Researcher: A phenylalanine on a loop marks this site on a DUF1857-domain-containing protein from Dothideomycetes. The binder is a 68-residue minibinder.

Target: MPVVIHCAYTEAVNPSGASPVLTRDQIWNGMQRKIRKAQDFVPIIDGCDVLEEKHTEVVREAHFMEFNGNPPKSVKEVCKSYYPTKVDFWQPDGTLITNTVSDGSSLEEADLNMTYTFEWRYPNVEEGSEDHKQKLEASRKGAKQAVHSSIEAMRRMASAGELD

Starting design: MIDDFEVYQFVDGSYVMSAELYKDPAAVAVLSVYLLLGASINPDSFRRVYRRWVRRLDRRERRAARRR

Predicted structure:
Amino acid sequence: MPVVIHCAYTEAVNPSGASPVLTRDQIWNGMQRKIRKAQDFVPIIDGCDVLEEKHTEVVREAHFMEFNGNPPKSVKEVCKSYYPTKVDFWQPDGTLITNTVSDGSSLEEADLNMTYTFEWRYPNVEEGSEDHKQKLEASRKGAKQAVHSSIEAMRRMASAGELD
Amino acid sequence: MIDDFEVYQFVDGSYVMSAELYKDPAAVAVLSVYLLLGASINPDSFRRVYRRWVRRLDRRERRAARRR
């Protein structure tokens, strides 16, 4: 059976000293931008085409650049939005990636957390191997950095008035 | 843009890169892609992705500045 790695990471949206302070609406708008303009958030995506759009569902095709020796490719994803909390990104192979914003422990308006969850399928990795362990470790670190980078992108966009 | 840097991956999959890259949000975003996809870090590939990403971010900043 191919190895599937599940990982997740959570980061506070507005840590002490954050400027500007991001609102739930701004985060939601940032997530909606990520659906339609993924190239603004993901370095290996060169472009993104919206193929179909309904009320809460967007079918988009993300165009990936040549990466690590692999040729460019395009991937269709079905993005399902659950306002005001999360977006589910469904890939053709059934892989689900989620972006969720939640309250923090205080329930105060600015006390928000961003959580991303990932599923990575590795058909050529043997369960319990050293490669499997290394990929798990890398996935955890990568999830941390991906969440952090997304929040920083949204903070930059908010500073430019792009999330209002 | 950081033009002169090193990225190296050890046999066990761990990695190091020039200290200034760890402080560059653009480099961190590129690194997260390699880690999340379980990809080996090829220095030439990393450099190409990083430079393209920085140019894309710079273009966005120039557009935002024109709106002032």

How do they meet?

Modeller: That residue, target F67, touches the binder's second helix, which also lies against target W120 and the helix around G142. The binder's third helix covers the target's D40 to D46 stretch. All structures and binding outcomes here are computed predictions, not measurements. Mutations are always the binder's, and the residues they contact are the target's.

Researcher: One candidate combines D12H, S32Q and R52Q. Loop residue D12 makes a backbone hydrogen bond to Q134, S32 touches Q145 and A146, and R52 pairs with D46 and touches M65. These mutations would impair recognition. True?

Modeller: True, predicted recognition is impaired, so the starting design stays. No reliable pose emerges. Glutamine may crowd the target helix, but the effects cannot be separated.

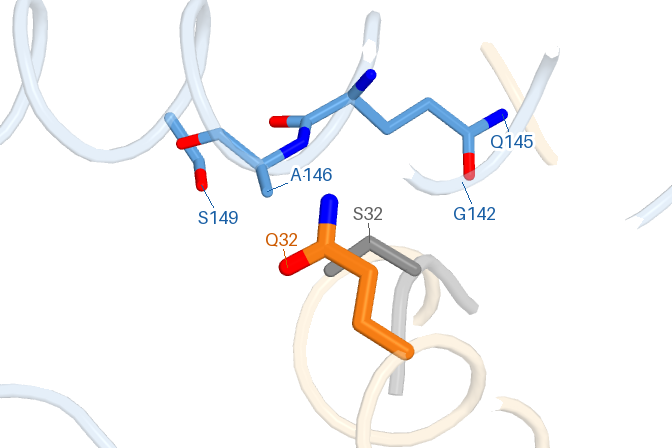
S32Q beside target G142, Q145, A146 and S149, with the old side chain gray, the new one orange and target residues blue. Each close-up shows one of several predicted models, with close polar atoms joined by dashes; some don't hold up in repeat predictions, and the text doesn't count them.

Researcher: Help me understand L36E, L37P and R60H. In the second helix, L36 touches F118, W120, G142 and A143, and L37 touches F67 and W120. In the third, R60 pairs with D40 and E162.

Modeller: Predicted recognition suffers, and the binder's placement is uncertain. A charge among aromatic rings and a proline in a helix are both plausible costs, as is losing salt bridges.

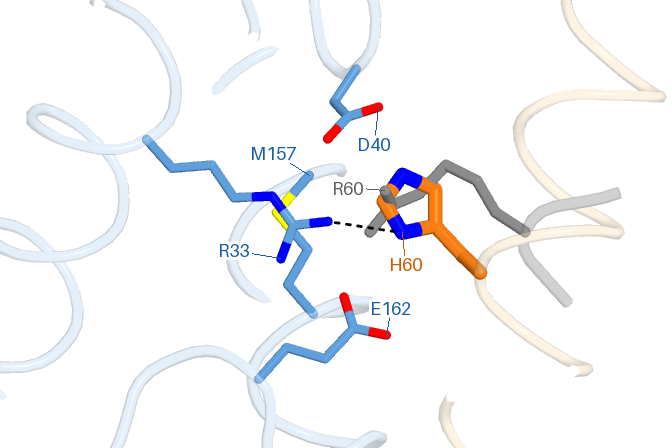
R60H beside target R33, D40, M157 and E162.

Researcher: S45, in the third helix, hydrogen-bonds to the backbone of N68. How does S45E affect the favourability of binding?

Modeller: It goes up sharply in the prediction, making this the best design so far. E45 keeps that bond and also lies against F67, probably thanks to its longer reach. Binder A39 gains contact with N68, while binder S40 loses its bond to N68 and binder R48 its salt bridge to E66.

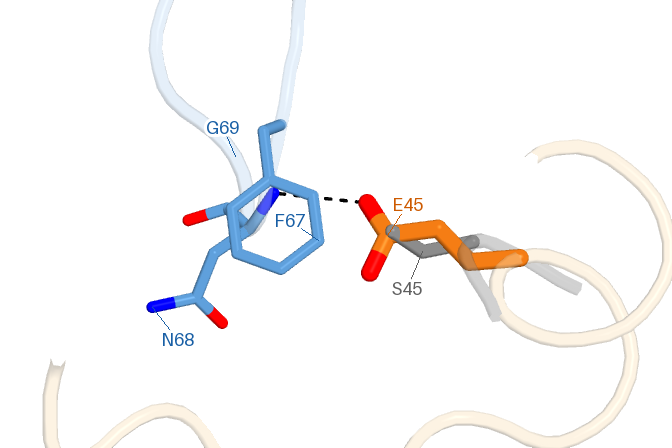
S45E beside target F67, N68 and G69.

Researcher: Should V11P with W53Y be avoided? Loop residue V11 grazes Q134, and W53, in the third helix, covers D40, F41, V42 and P43.

Modeller: No, the pair greatly boosts predicted binding, and both carry forward. P11 still only grazes Q134. Y53 touches D40 and P43 and hydrogen-bonds to the backbones of D40 and F41. Its hydroxyl may explain the gain, but neither mutation is isolated, and contacts shift elsewhere: binder L57 now reaches D40, while binder L36 loses a backbone bond to W120.

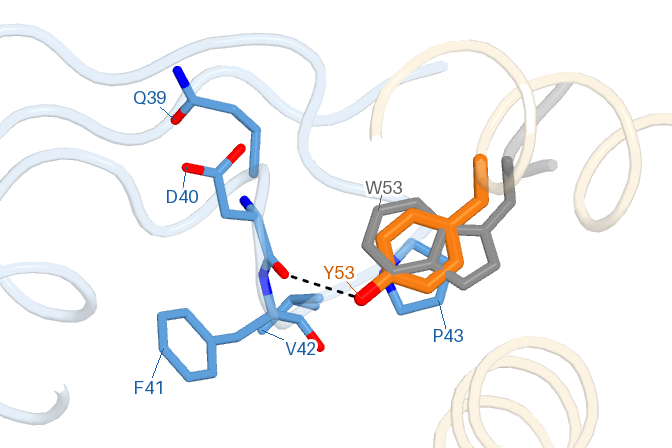
W53Y beside target Q39, D40, F41, V42 and P43.

Researcher: Do A29L, L57R and R60Y hurt binding? A29 rests on P43, L57 rests on D40, and R60 pairs with E162 near the like-charged target R33.

Modeller: Yes, they badly hurt predicted binding, leaving no trustworthy pose. Crowding at P43 or loss of the salt bridge could contribute.

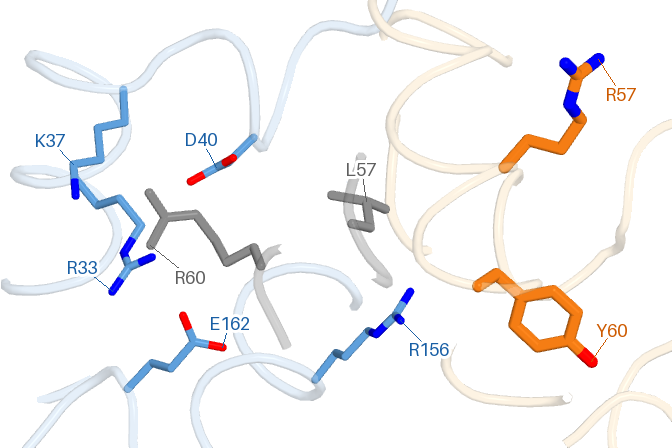
R60Y and L57R laid onto the earlier design's pose, beside target R33, K37, D40, R156 and E162.

Researcher: Does the candidate with V28L, S32A and R52V enhance binding? V28 touches Q145 and S149, S32 touches Q145 and A146, and R52 contacts D46 and M65.

Modeller: Yes, it enhances predicted binding and becomes the best design so far. L28 touches Q145, A32 keeps serine's partners, and V52 only brushes M65. Binder positions 52 and 56 both lose salt bridges to D46, so the contacts don't explain the gain. Leucine and alanine may stabilise the second helix.

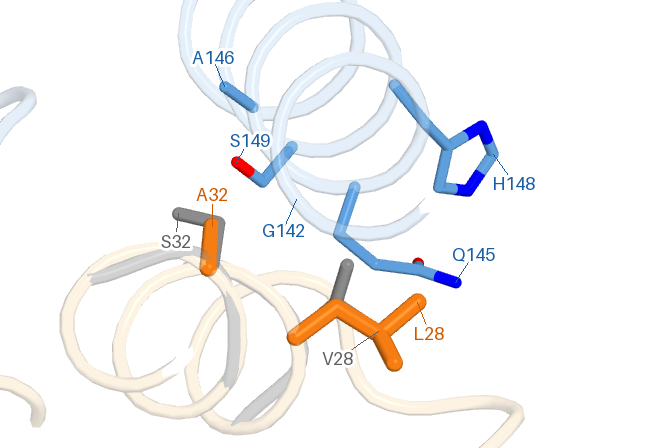
S32A and V28L beside target G142, Q145, A146, H148 and S149.

Researcher: L28 and L31 both lean on Q145, and Y53 bonds to the backbones of D40 and F41. L28S, L31S and Y53H would impair recognition. True?

Modeller: True, predicted recognition is severely impaired, with no dependable placement. The serines probably remove useful nonpolar surface, and histidine may fall short of tyrosine's partners.

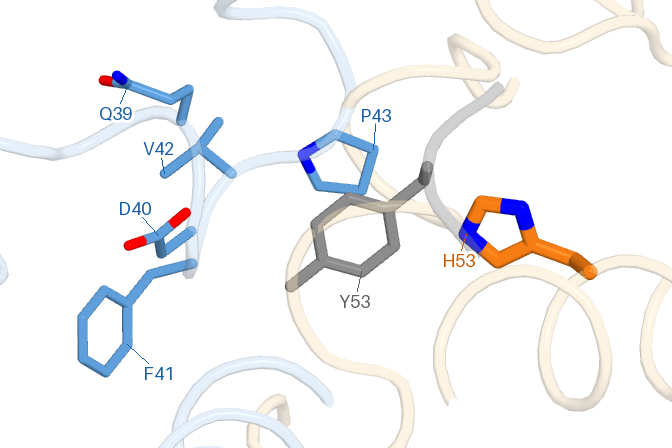
Y53H laid onto the earlier design's pose, beside target Q39, D40, F41, V42 and P43.

Researcher: What does L36F do to recognition? L36 sits against F118, W120 and G142, with a backbone hydrogen bond to Y122.

Modeller: Recognition is expected to suffer. F36 keeps those contacts and adds S139, A143 and A146, but binder V33 loses P43 and binder A39 loses N68. The larger ring may nudge the binder away from the target's loops, so more local contact need not mean a better fit.

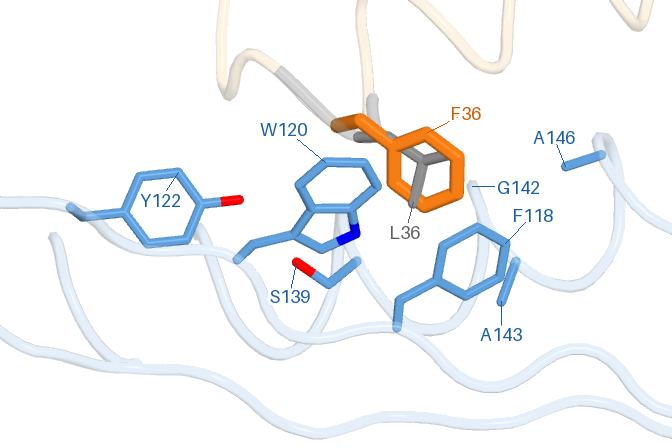
L36F among target F118, W120, Y122, S139, G142, A143 and A146.

Researcher: Its neighbour L35 spans A138, K141 and G142. How does L35A affect the favourability of binding?

Modeller: Computed favourability goes down. Alanine reaches only A138, which suggests that leucine's length is needed to cover this face of the target helix.

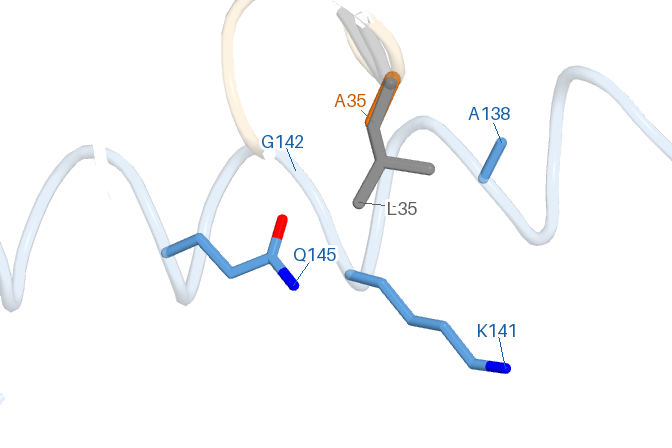
L35A beside target A138, K141, G142 and Q145.

Researcher: Should the combination of A32L, L57F and E61V be avoided? A32 faces Q145 and A146, L57 touches D40, and E61 forms a salt bridge with R156.

Modeller: Yes, predicted binding drops steeply, and the pose is unresolved. Leucine may not fit between the helices, although the added ring and lost charge could also matter.

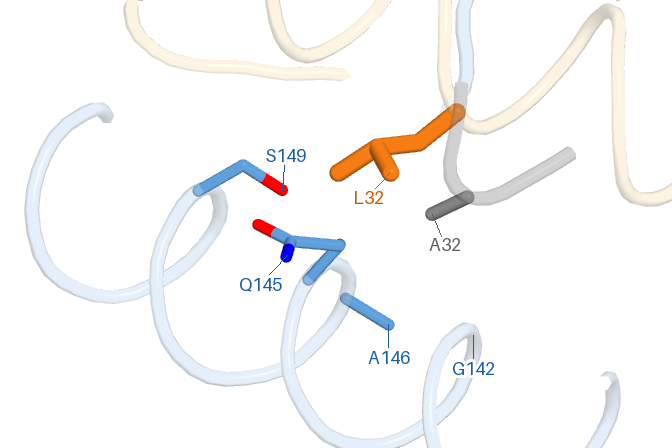
A32L laid onto the earlier design's pose, beside target G142, Q145, A146 and S149.

Researcher: Does A32S alone, at that same contact with Q145 and A146, hurt binding?

Modeller: No, predicted binding is essentially unchanged, and alanine stays. Serine keeps both partners and adds G142. Either small residue seems to fit, so the earlier gain that included S32A probably owes more to V28L, R52V or both.

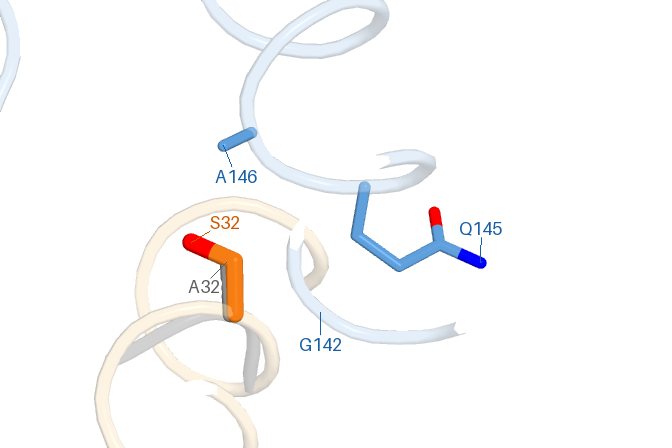
A32S beside target G142, Q145 and A146.

Researcher: Does L35D enhance binding, replacing the leucine over A138, K141 and G142?

Modeller: No, it greatly reduces predicted binding. D35 touches K141 and G142 but loses A138, while binder Y15 gains a hydrogen bond to K141. Aspartate forms no salt bridge with that lysine, so it probably sheds water with little in return.

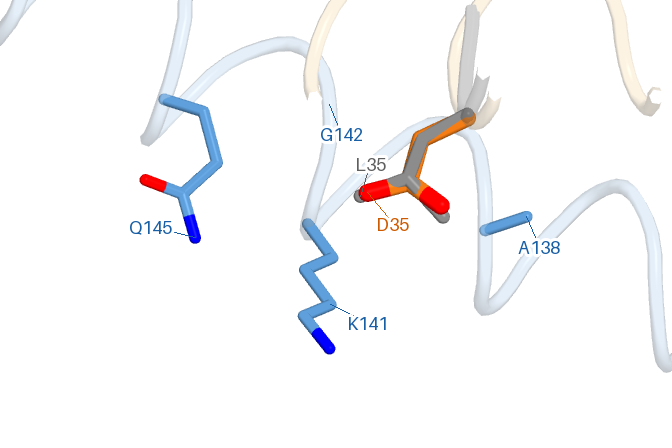
L35D beside target A138, K141, G142 and Q145.

Researcher: V30 touches P43, E45 contacts F67 and N68, and D58 pairs with R156. V30L, E45D and D58E would impair recognition. True?

Modeller: True, modelled recognition is impaired. L30 keeps P43, but D45 scarcely reaches N68 and leaves F67, and E58 loses the salt bridge. Other contacts shift too. The result fits a need for length at position 45 without isolating it.

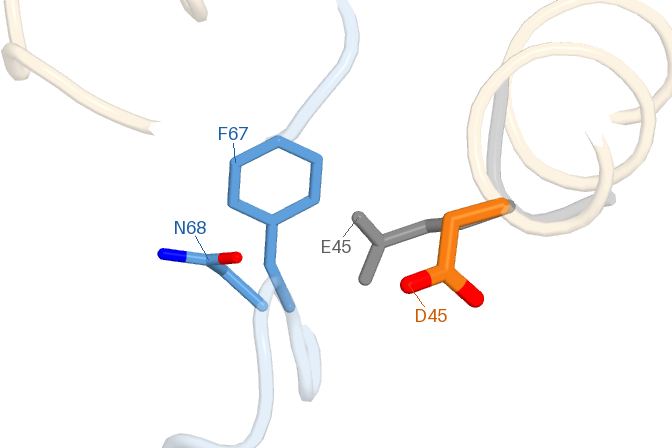
E45D beside target F67 and N68.

Researcher: How do Y34T, L57E and D58Y affect recognition? Y34, in the second helix, rests on F67, L57 touches D40, and D58 pairs with R156.

Modeller: Predicted recognition suffers heavily, and no convincing pose remains. Losing the aromatic contact, placing an acid beside D40 and breaking the salt bridge are all possible causes.

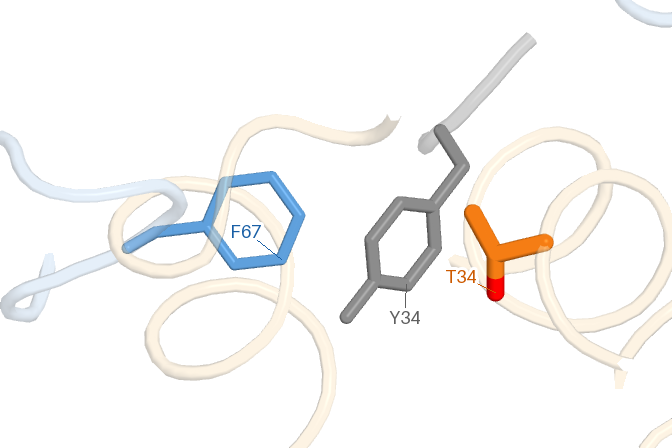
Y34T laid onto the earlier design's pose, beside target F67.

Researcher: How is the favourability of binding affected by L36I with Y53I? L36 nestles against F118, W120 and G142, and Y53 against D40, F41 and P43.

Modeller: It falls sharply in the prediction, with no settled placement. Isoleucine cannot supply tyrosine's side-chain hydrogen bonds, and its branching near the backbone may fit poorly at position 36.

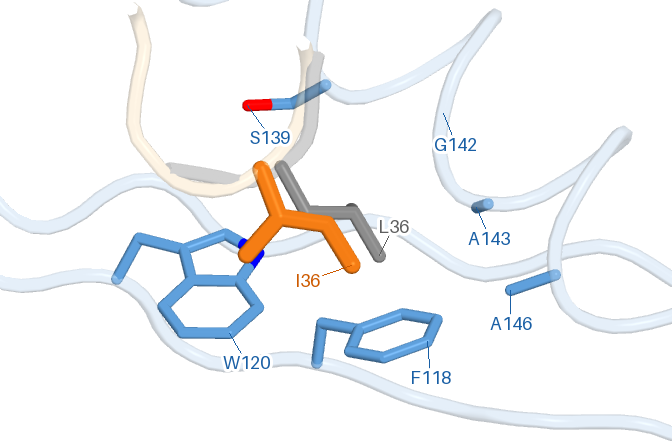
L36I laid onto the earlier design's pose, among target F118, W120, S139, G142, A143 and A146.

Researcher: Should V33M with R48H be avoided? V33 touches P43, I44 and F67, while R48 only skims E66.

Modeller: Not necessarily; the pair is predicted to be neutral, and the best design so far stands. M33 adds V42 to valine's contacts, and H48 has no lasting partner. Position 33 seems to have room for a longer nonpolar chain, and R48 probably contributes little.

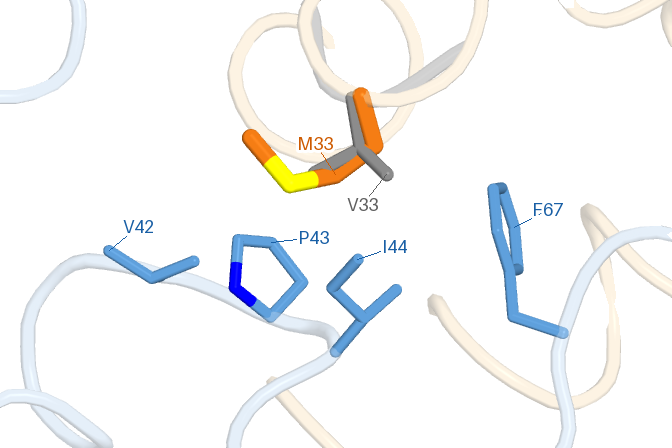
V33M beside target V42, P43, I44 and F67.

Researcher: Does Y34R, replacing the tyrosine against F67, hurt binding?

Modeller: Yes, it severely hurts predicted binding. There is no reliable pose to read contacts from, but this lone mutation suggests that a flexible, charged chain cannot replace the ring.

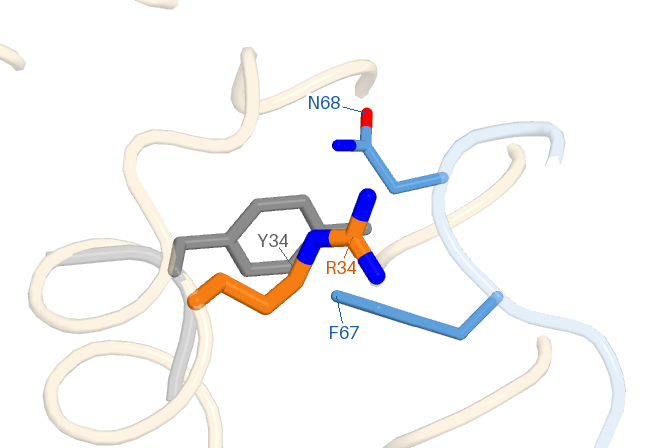
Y34R laid onto the earlier design's pose, beside target F67 and N68.

Researcher: Which design is best overall?

Modeller: The one carrying V11P, V28L, S32A, S45E, R52V and W53Y. Its predicted binding is far better than the start's, and its interface is confidently modelled.

Final design: MIDDFEVYQFPDGSYVMSAELYKDPAALAVLAVYLLLGASINPDEFRRVYRVYVRRLDRRERRAARRR

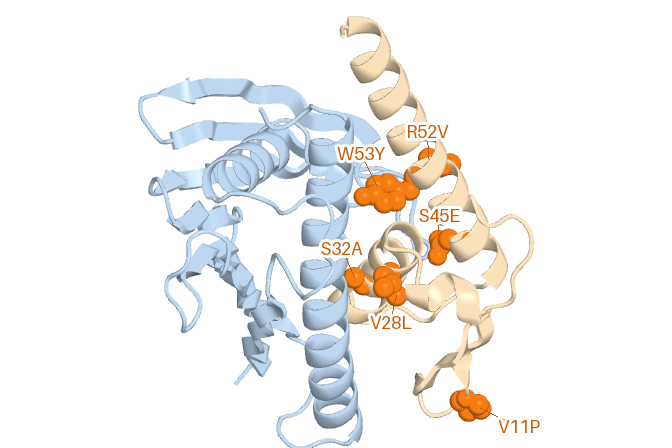
The final complex, with the target pale blue, the binder pale orange and side chains that differ from the start as orange spheres.

Researcher: What does this target want from a binder?

Modeller: The predictions favour a largely nonpolar second helix: tyrosine at 34 against target F67, leucine at 35 across target A138 to G142, and leucine at 36 against target F118 and W120. Position 32 suits alanine or serine, and 33 appears to accept valine or methionine.

On the third helix, they favour glutamate at 45, long enough to touch target F67 while bonding to N68. With evidence only from combined mutations, they also favour tyrosine at 53 for the target backbone at D40 and F41, and charged residues at 58, 60 and 61 to pair with target R156, D40 and E162.

They argue against shortening or adding an acid at 35, phenylalanine at 36 and arginine at 34. Less certainly, they disfavour bulk at 32 and proline at 37.